Editing a minibinder against an extradiol dioxygenase

The surface that the binder covered was made mostly of strands and their connecting loops, with a short helical stretch to one side. It offered exposed backbone, small polar side chains, several positive charges, an aspartate and a modest hydrophobic patch. The target was an extradiol dioxygenase from Candidimonas nitroreducens, possibly a single domain of it, and the binder was a helical miniprotein of 90 residues.

Target sequence: MAILIKHVSLKVGNLERARAFYEEVLGYKHIRTGNSTGLDGDYVVCHMTDGSVDLALEYFGESAEPEAAHSATPGIDHFGMEVEDIEAFLRKIEPWGGKVLIRHSAARVKFKVPGLPTMEIVQAGRWTKPIQAIDMSQA

Starting binder: GLPFDRAKAPPEDVFDEIMAHSVLSPAERQELTGEYIIASTDEAAKAVYEKARAAVEAAGGADTPEMKLLFALFGKAMEKSEEIMRRNLQ

Predicted starting complex, target first:
Amino acid sequence: MAILIKHVSLKVGNLERARAFYEEVLGYKHIRTGNSTGLDGDYVVCHMTDGSVDLALEYFGESAEPEAAHSATPGIDHFGMEVEDIEAFLRKIEPWGGKVLIRHSAARVKFKVPGLPTMEIVQAGRWTKPIQAIDMSQA
Amino acid sequence: GLPFDRAKAPPEDVFDEIMAHSVLSPAERQELTGEYIIASTDEAAKAVYEKARAAVEAAGGADTPEMKLLFALFGKAMEKSEEIMRRNLQ
């Protein structure tokens, strides 16, 4: 059985405008807005859902002029999946040359396999549970 | 593995580390983490954190240098989160 994509993170230049587009045009519901940090600095992350996946809008604020490609141009930053056992998953990617890029916590890891884009894995439920808590039937 | 940058970690990553370093059972950790990740506001997330901290203190092991540091980092991470949100959202 395939491991499902549960998370897509997008870089956006204007958080309020992007959120409004997904809510008004595509019917997404807001889950939660918080923060995170990466190699390029701190950002606000707005999590939304269509009932199936977690869509994260990443906004670096007025400091959106760094040399990092994601801050200058909107785009997909990464996508992610849920696994039951992160360490077992990481052992499975070793024969493929897979490496951990960032261990954010015991439950959240970004990794890289040569020739493939950056991906994220999290402990099962991390995105699915908040998605399931949202009432998608409400207009 | 790779360095965990505790000084920059958002509250949810610090929460994961608290659970990972605790003596709570796997079932208790999973339940508390589930409550935390479905919290839709900072207020609700803080309430789950306080519940989790109380459980760790009751179970023992809260006085280790690592656990004391993680508790302090959670407070700092929440303050930073509030600052980032206030600065960048209206």
């Amino acid at each position: 059985m395939a491991i499902l994509i549960k998370h897509v993170s997008l870089k956006v230049g204007n958080l309020e405008r992007a959120r409004a587009f997904y809510e008004e045009v595509l019917g997404y519901k807001h889950i939660r807005t918080g923060n995170s940090t990466g190699l390029d600095g701190d950002y606000v992350v707005c999590h939304m859902t269509d009932g199936s996946v977690d869509l994260a809008l990443e906004y670096f604020g007025e400091s959106a002029e760094p040399e990092a490609a994601h801050s200058a141009t909107p785009g997909i930053d990464h996508f992610g999946m849920e696994v039951e056992d992160i360490e077992a998953f990481l052992r499975k990617i070793e024969p493929w040359g897979g490496k951990v890029l960032i261990r954010h916590s015991a439950a959240r890891v970004k990794f890289k396999v040569p020739g493939l884009p950056t991906m994220e894995i999290v402990q099962a439920g991390r995105w699915t549970k908040p998605i399931q808590a949202i009432d998608m039937s409400q207009a | 593995g790779l360095p965990f940058d505790r000084a920059k970690a958002p509250p949810e990553d610090v929460f994961d580390e608290i659970m990972a370093h605790s003596v709570l059972s796997p079932a208790e950790r999973q339940e508390l983490t589930g409550e935390y990740i479905i919290a839709s506001t900072d207020e609700a997330a803080k309430a789950v954190y306080e519940k989790a901290r109380a459980a760790v203190e009751a179970a023992g092991g809260a006085d280790t240098p690592e656990m004391k540091l993680l508790f302090a980092l959670f407070g700092k991470a929440m303050e930073k989160s509030e600052e980032i949100m206030r600065r960048n959202l209206q």

All structures were predicted, and the binding outcomes were computed from them rather than measured.

At the start, the binder's opening loop lay against target N35, S36, T37 and H104. Its acidic first helix faced target H104 through R108, along with R126. The second helix rested on target K129 and P130, the third reached target R32, and the fourth ran across target T33, G34, N35, D42, V44 and Y59. Each step below applied several edits together to the baseline, meaning the best design so far.

Step 1 combined A45->D and K80->E. Predicted affinity for the target was reduced. Binder A45 had only grazed target R32, whereas binder K80 had formed a salt bridge with target D42. Glutamate there would set like charges against each other, a plausible cost, although the variant could not be placed reliably enough to check.

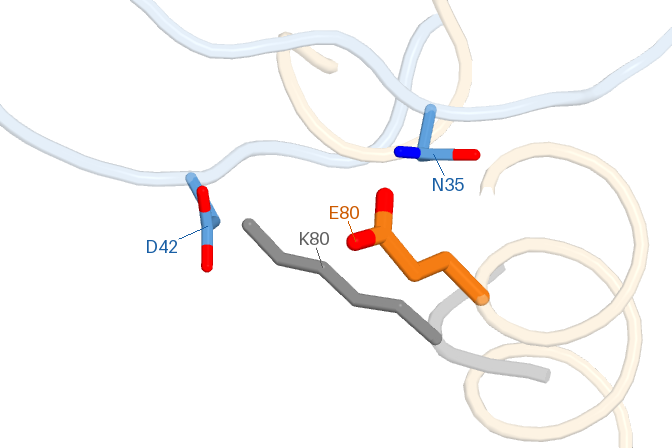
K80->E overlaid on the baseline pose near target N35 and D42, with the old side chain gray, the new one orange and target residues blue. These views use one predicted model apiece and draw its polar contacts as dashes; the text goes by what most predictions agree on, which may be fewer bonds.

Step 2 put P11->N and D42->W in the binder, making it likely a poorer binder than the baseline. Binder P11 had scarcely met target N35, but the binder's D42 had paired with target R32. Tryptophan is bulky and uncharged and cannot keep that salt bridge. No dependable pose emerged.

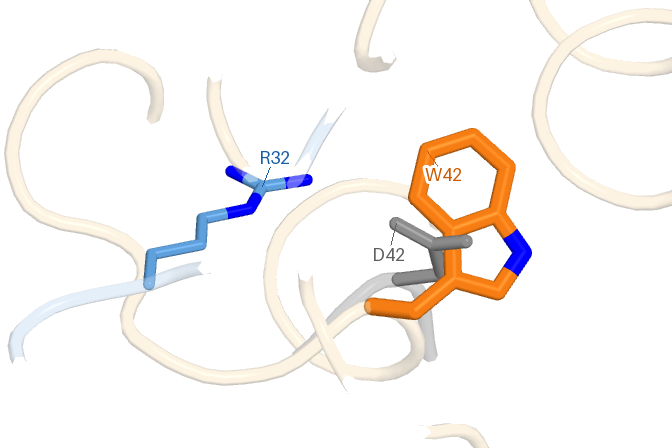
D42->W overlaid on the baseline pose beside target R32.

Under D13->L and L89->F, in step 3, modelled binding was worse. Binder D13 had lain against target H104 and S105 while pairing with R108 and R126, and binder L89 had touched target L15 and V44. Leucine probably left the arginines short of a partner, and phenylalanine may have crowded the patch, but the pose was uncertain.

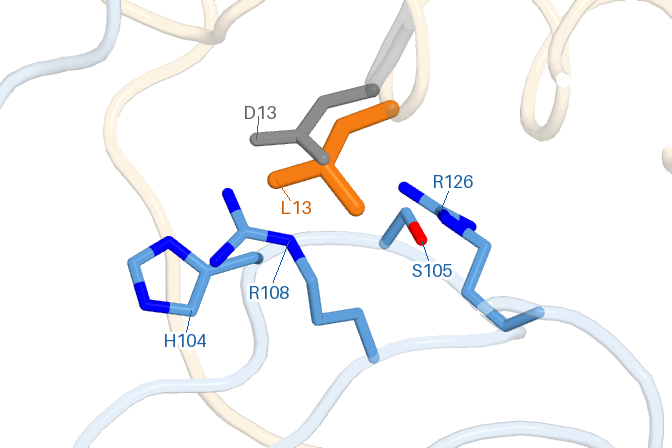
D13->L overlaid on the baseline pose among target H104, S105, R108 and R126.

Following D13->Y and D16->W in step 4, predicted binding was reduced. Binder D16 had hydrogen-bonded to target S105, touched A107 and shared R126 with binder D13. Both small acids became large aromatics, which presumably suited this polar, positive site poorly. The model settled on no clear arrangement.

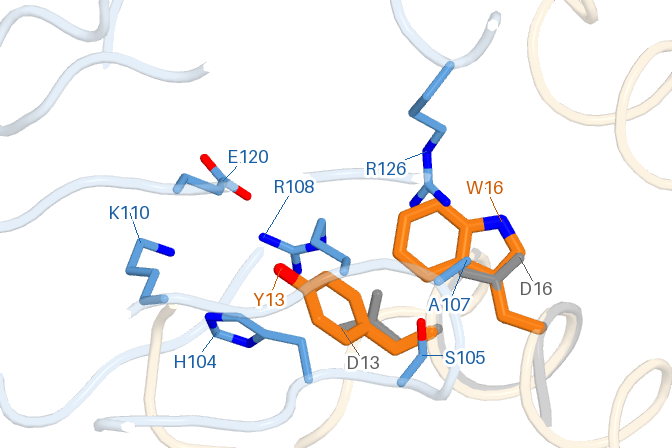
D13->Y and D16->W overlaid on the baseline pose near target S105, A107, R108 and R126.

Step 5 paired E17->A with N88->M, and expected affinity fell. Binder E17 had rested on target S105 and hydrogen-bonded to the backbone of A106, a bond that an alanine side chain cannot make. Binder N88 had lain against target V44 and Y59. Methionine might seem suited to those neighbors, but with no trustworthy pose its effect was unknown.

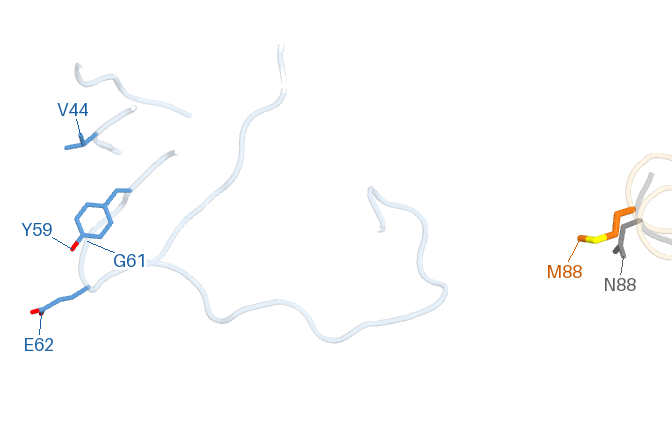
N88->M beside target V44, Y59, G61 and E62.

With E12->D and E17->Y, step 6 gave what was likely a weaker binder than the baseline. Binder E12 had formed a salt bridge with target R126, and aspartate keeps the charge but shortens the reach. Tyrosine put a ring where binder E17 had met target S105 and A106. Either could have mattered, and the binder's placement was unresolved.

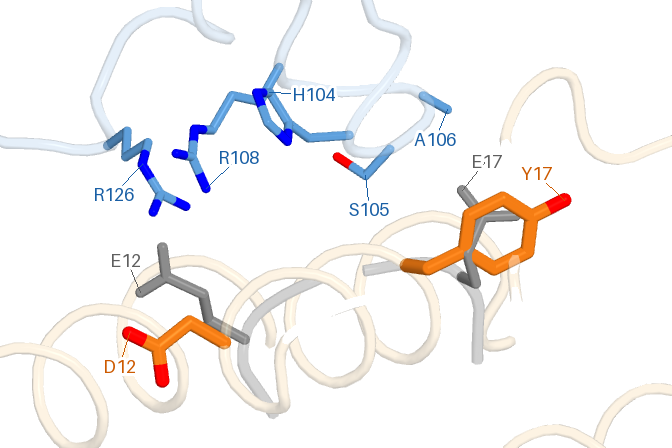
E12->D and E17->Y near target S105, A106, R108 and R126.

Under A39->V and S40->P, in step 7, computed binding was worse. The backbone of binder A39 had hydrogen-bonded to target R32, while binder S40 only brushed I31 and R32. Branched valine and rigid proline both restrict the backbone and may have reshaped this short loop, though no firm pose was available to show it.

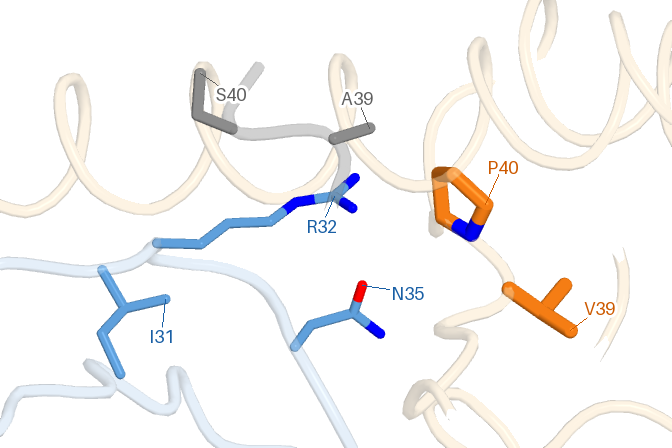
A39->V and S40->P overlaid on the baseline pose near target I31, R32 and N35.

Following P10->T and G34->D in step 8, predicted binding was enhanced. Binder G34 had hardly reached target K129, whereas aspartate packed against that lysine and formed a salt bridge with it. Binder T10 kept the proline's contact with target S36 but not N35. Elsewhere in the opening loop, binder F4 gained contact with target R103, binder K8 reached target I102, and binder D5 made a backbone-to-backbone hydrogen bond with R103.

There were losses too: binder D13 gave up target R126, binder I38 left P130, and binder A39 lost its bond to R32. The new charge pair and a loop freed from proline's constraint could each explain the net gain. Both edits were carried forward as the new baseline.

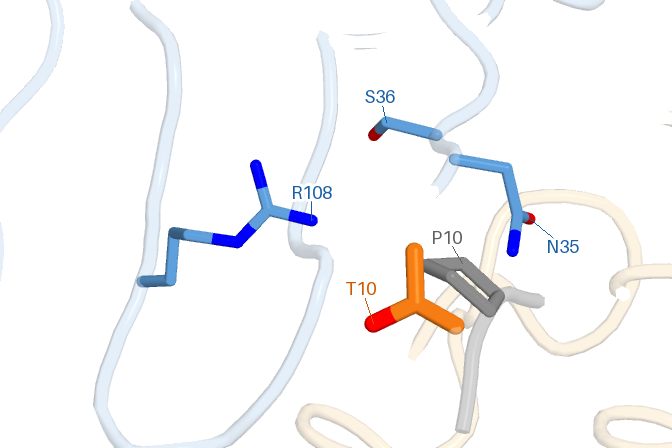
P10->T near target N35, S36 and R108.

Step 9 brought E17->N, I37->M and I38->W, and predicted affinity was reduced. Binder N17 kept the glutamate's contacts with target S105 and A106. Binder I37 had spanned target R126, K129 and P130, but methionine touched only R126, while W38 added P130 to its contact with K129. Binder K8 also gained a hydrogen bond to the backbone of target G38, and binder E12 a salt bridge with target R32. These mixed changes did not clearly explain the decline.

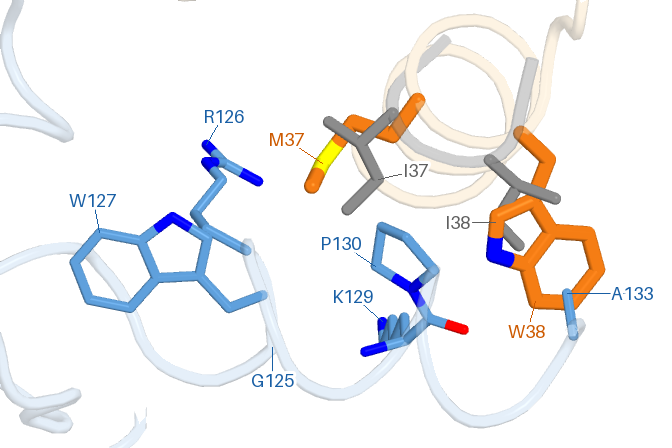
I37->M and I38->W against target R126, K129, P130 and A133.

Step 10 placed I37->L, K80->R and N88->L in the binder, leaving it likely far poorer than the baseline. In that baseline, binder K80 hydrogen-bonded to target T37 as well as pairing with target D42. Arginine preserved its charge, and leucine preserved the hydrophobicity of binder I37, so shape may have mattered. Binder N88 also lost its amide beside target V44 and Y59. No credible pose remained to separate these effects.

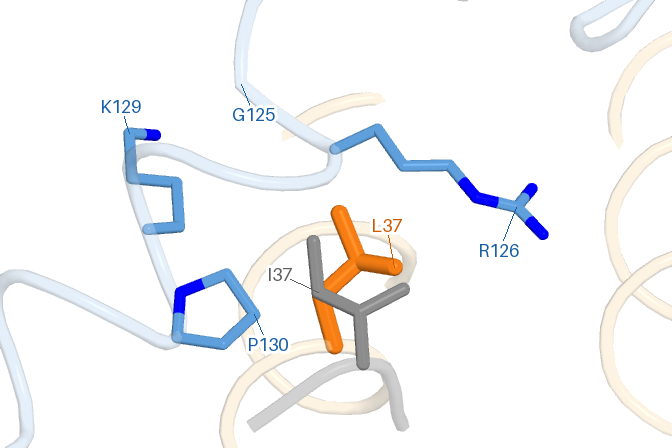
I37->L near target G125, R126, K129 and P130.

Under D13->E, D34->E and N88->Q, in step 11, modelled binding was far worse. Each edit lengthened a side chain by one carbon without changing its chemistry. Binder D13 had paired with target R108, D34 with target K129, and N88 had fitted against target V44 and Y59. Spacing may have been tight somewhere among these sites, but the pose was too uncertain to say where.

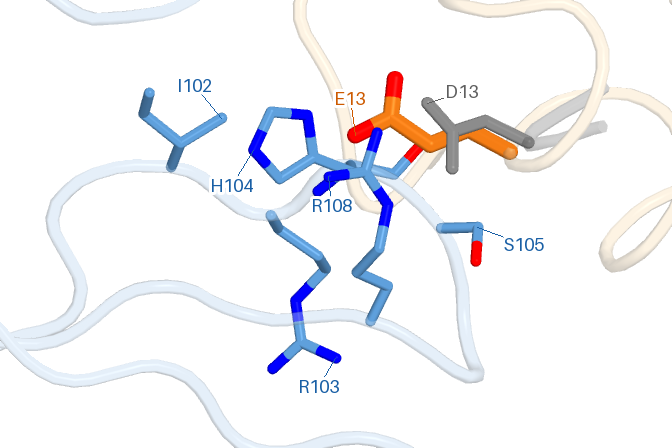
D13->E overlaid on the baseline pose near target H104, S105 and R108.

Following D13->N, D16->N and R87->D in step 12, expected binding dropped sharply. The asparagines kept roughly the shape of the aspartates but removed the charges that had paired with target R108 and R126. Binder R87 had formed a salt bridge with target D42, which an aspartate would repel. Poorer charge matching was a reasonable inference, though the complex was not reliably modelled.

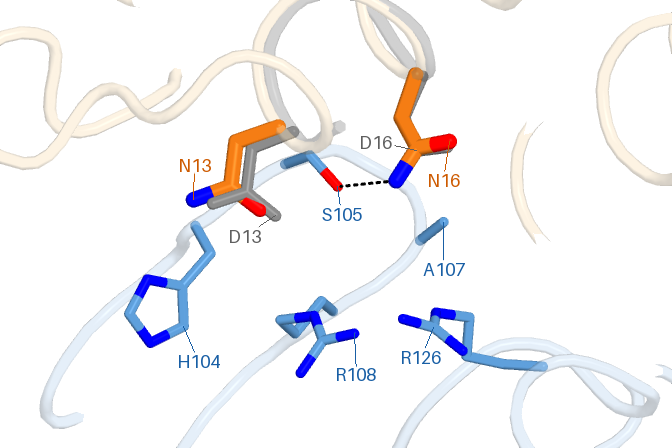
D13->N and D16->N near target S105, A107, R108 and R126.

Step 13 made E12->H, I84->R and M85->Y, and predicted affinity was greatly reduced. Histidine replaced the salt bridge to target R126 with a hydrogen bond and packing. Binder I84 had lain on target N35 and D42, and binder M85 on target T33, G34 and V44, yet neither replacement held a lasting contact. The binder shifted, losing the contacts of its K8 with target T37 and its T10 with S36, plus the hydrogen bond from its D16 to S105. The larger side chains may not have fitted against the target's strands.

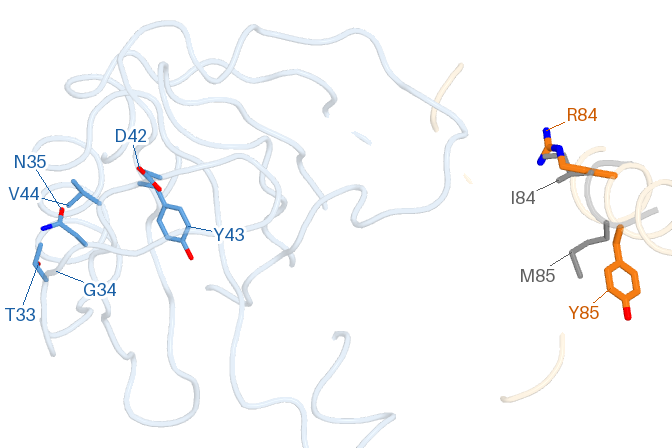
I84->R and M85->Y near target T33, G34, N35, D42 and V44.

With A9->F, I38->P and D42->T, step 14 gave what was likely a much poorer binder than the baseline. Binder F9 merely skimmed target H104, as alanine had. Proline, which tends to disrupt helices, lost the contact that binder I38 had made with target K129, and threonine lost the salt bridge to target R32. The pose moved, taking binder F4 off target R103 and H104 and binder K8 off T37, which suggested that local losses had unsettled the wider interface.

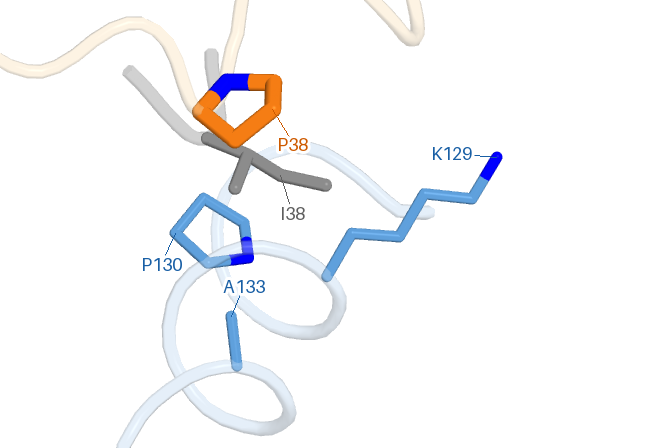
I38->P near target K129, P130 and A133.

Under E12->D, E17->F and K80->I, in step 15, computed binding was much worse. The acid facing target R126 was shortened again. Phenylalanine could not reproduce the hydrogen bond from binder E17 to target A106, nor could isoleucine replace the polar links from binder K80 to target T37 and D42. These losses were inferred from chemistry, since no convincing pose was found.

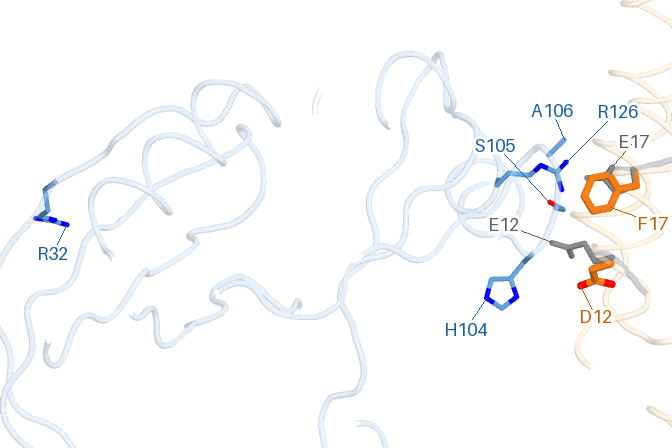
E12->D and E17->F near target R32, S105, A106 and R126.

Following K80->R, S81->N and N88->Y in step 16, predicted binding was strongly reduced. All three edits enlarged side chains on the fourth helix, where binder K80 had met target T37 and D42, S81 had hydrogen-bonded to target N35, and N88 had touched target V44 and Y59. The added bulk may have held the helix away, but its position could not be established.

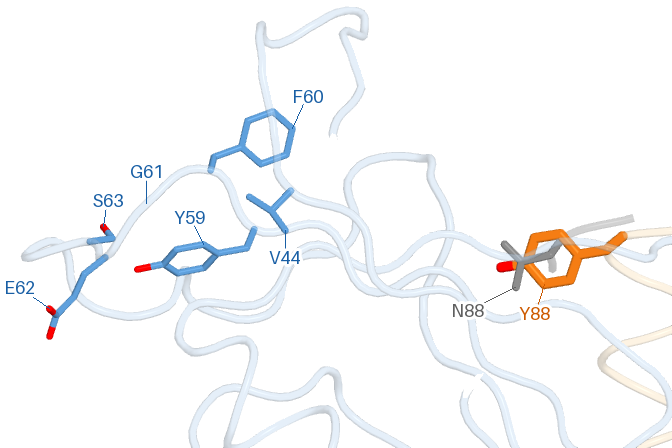
N88->Y near target V44, Y59, F60 and E62.

Step 17 joined D34->W with R87->Q, and expected affinity was lowered. Tryptophan still packed against target K129 but lacked the aspartate's salt bridge. Glutamine made no persistent contact where binder R87 had paired with target D42. The result was consistent with these charge pairs being useful, without showing which mattered more.

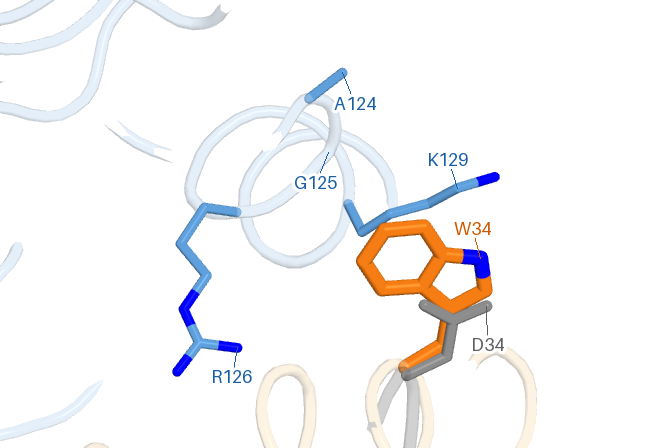
D34->W near target A124, G125, R126 and K129.

Step 18 put D5->K, D13->E and A45->T in the binder, making it likely far weaker than the baseline. Binder D5 had lain against target I102 and R103 and hydrogen-bonded to the R103 backbone. Lysine brought a positive charge near that arginine, while glutamate again lengthened the partner of target R108. Binder A45 had been marginal to the interface. Without a reliable pose, the cause stayed open.

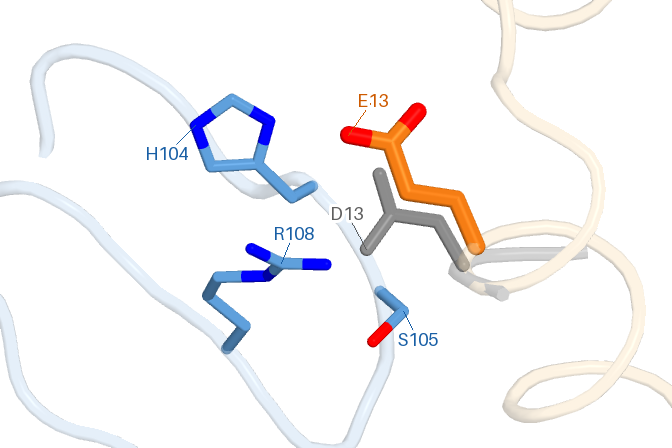
D13->E near target H104, S105 and R108.

Under K8->F, E35->Q and A72->E, in step 19, predicted binding was far better. Binder K8 had touched target T37 and I102, with a backbone hydrogen bond to H104. Phenylalanine kept all of this and extended the packing to target G38 and L39, while binder A39 regained its backbone bond to target R32. Binder positions 35 and 72 had no stable target contact before or after. A ring filling a partly hydrophobic site was the most direct explanation, although indirect help from the other edits could not be excluded. All three were kept.

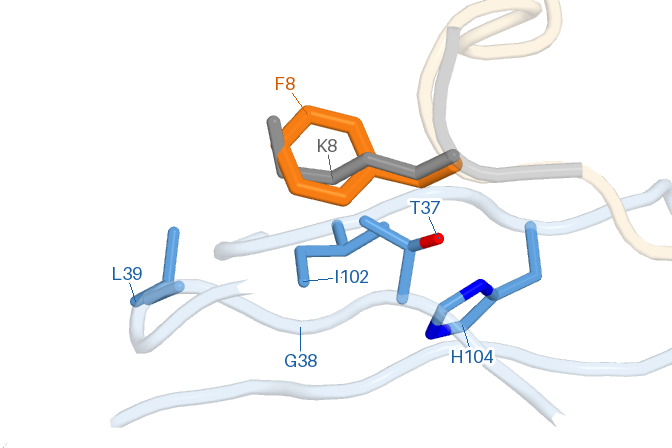
K8->F among target T37, G38, L39, I102 and H104.

That variant was the best overall, carrying K8->F, P10->T, G34->D, E35->Q and A72->E. It had a confidently modelled interface and was predicted to bind far better than the starting design.

Final binder: GLPFDRAFATPEDVFDEIMAHSVLSPAERQELTDQYIIASTDEAAKAVYEKARAAVEAAGGADTPEMKLLFELFGKAMEKSEEIMRRNLQ

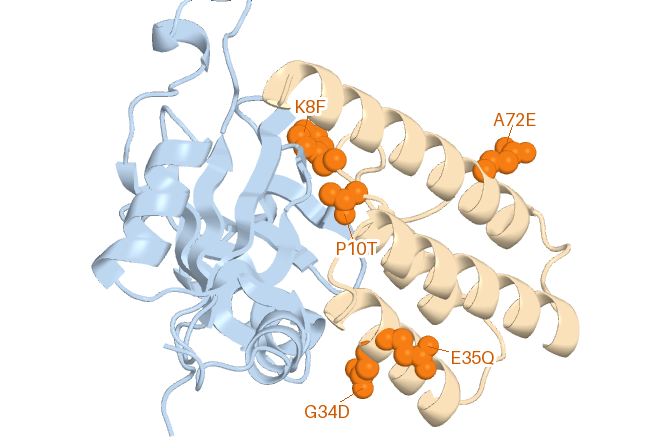
The final complex, with the target pale blue, the binder pale orange and side chains that differ from the start shown as orange spheres.

For this target, the predictions favored an opening loop that hydrogen-bonded along R103 and H104, with an aromatic ring at binder position 8 against target T37, G38, L39 and I102, and threonine at position 10 beside target S36. They favored acids facing the target's positive charges: binder D13 at R108, D16 at R126, D34 at K129 and D42 at R32. Binder K80 supplied the opposite charge for target D42, and binder E17 and S81 supplied hydrogen bonds to target A106 and N35.

The preferred packing came from isoleucines at binder positions 37 and 38 on the target's helical stretch, and from binder I84, M85, N88 and L89 across the strands around target N35 and V44. The predictions argued against removing or reversing paired charges, adding bulk to the contact face of the fourth helix, and putting proline at binder position 38 or 40. Even variants built from conservative swaps fared badly. Since no edit was tried alone, these preferences rested on combinations, and each remained a hypothesis about its individual position.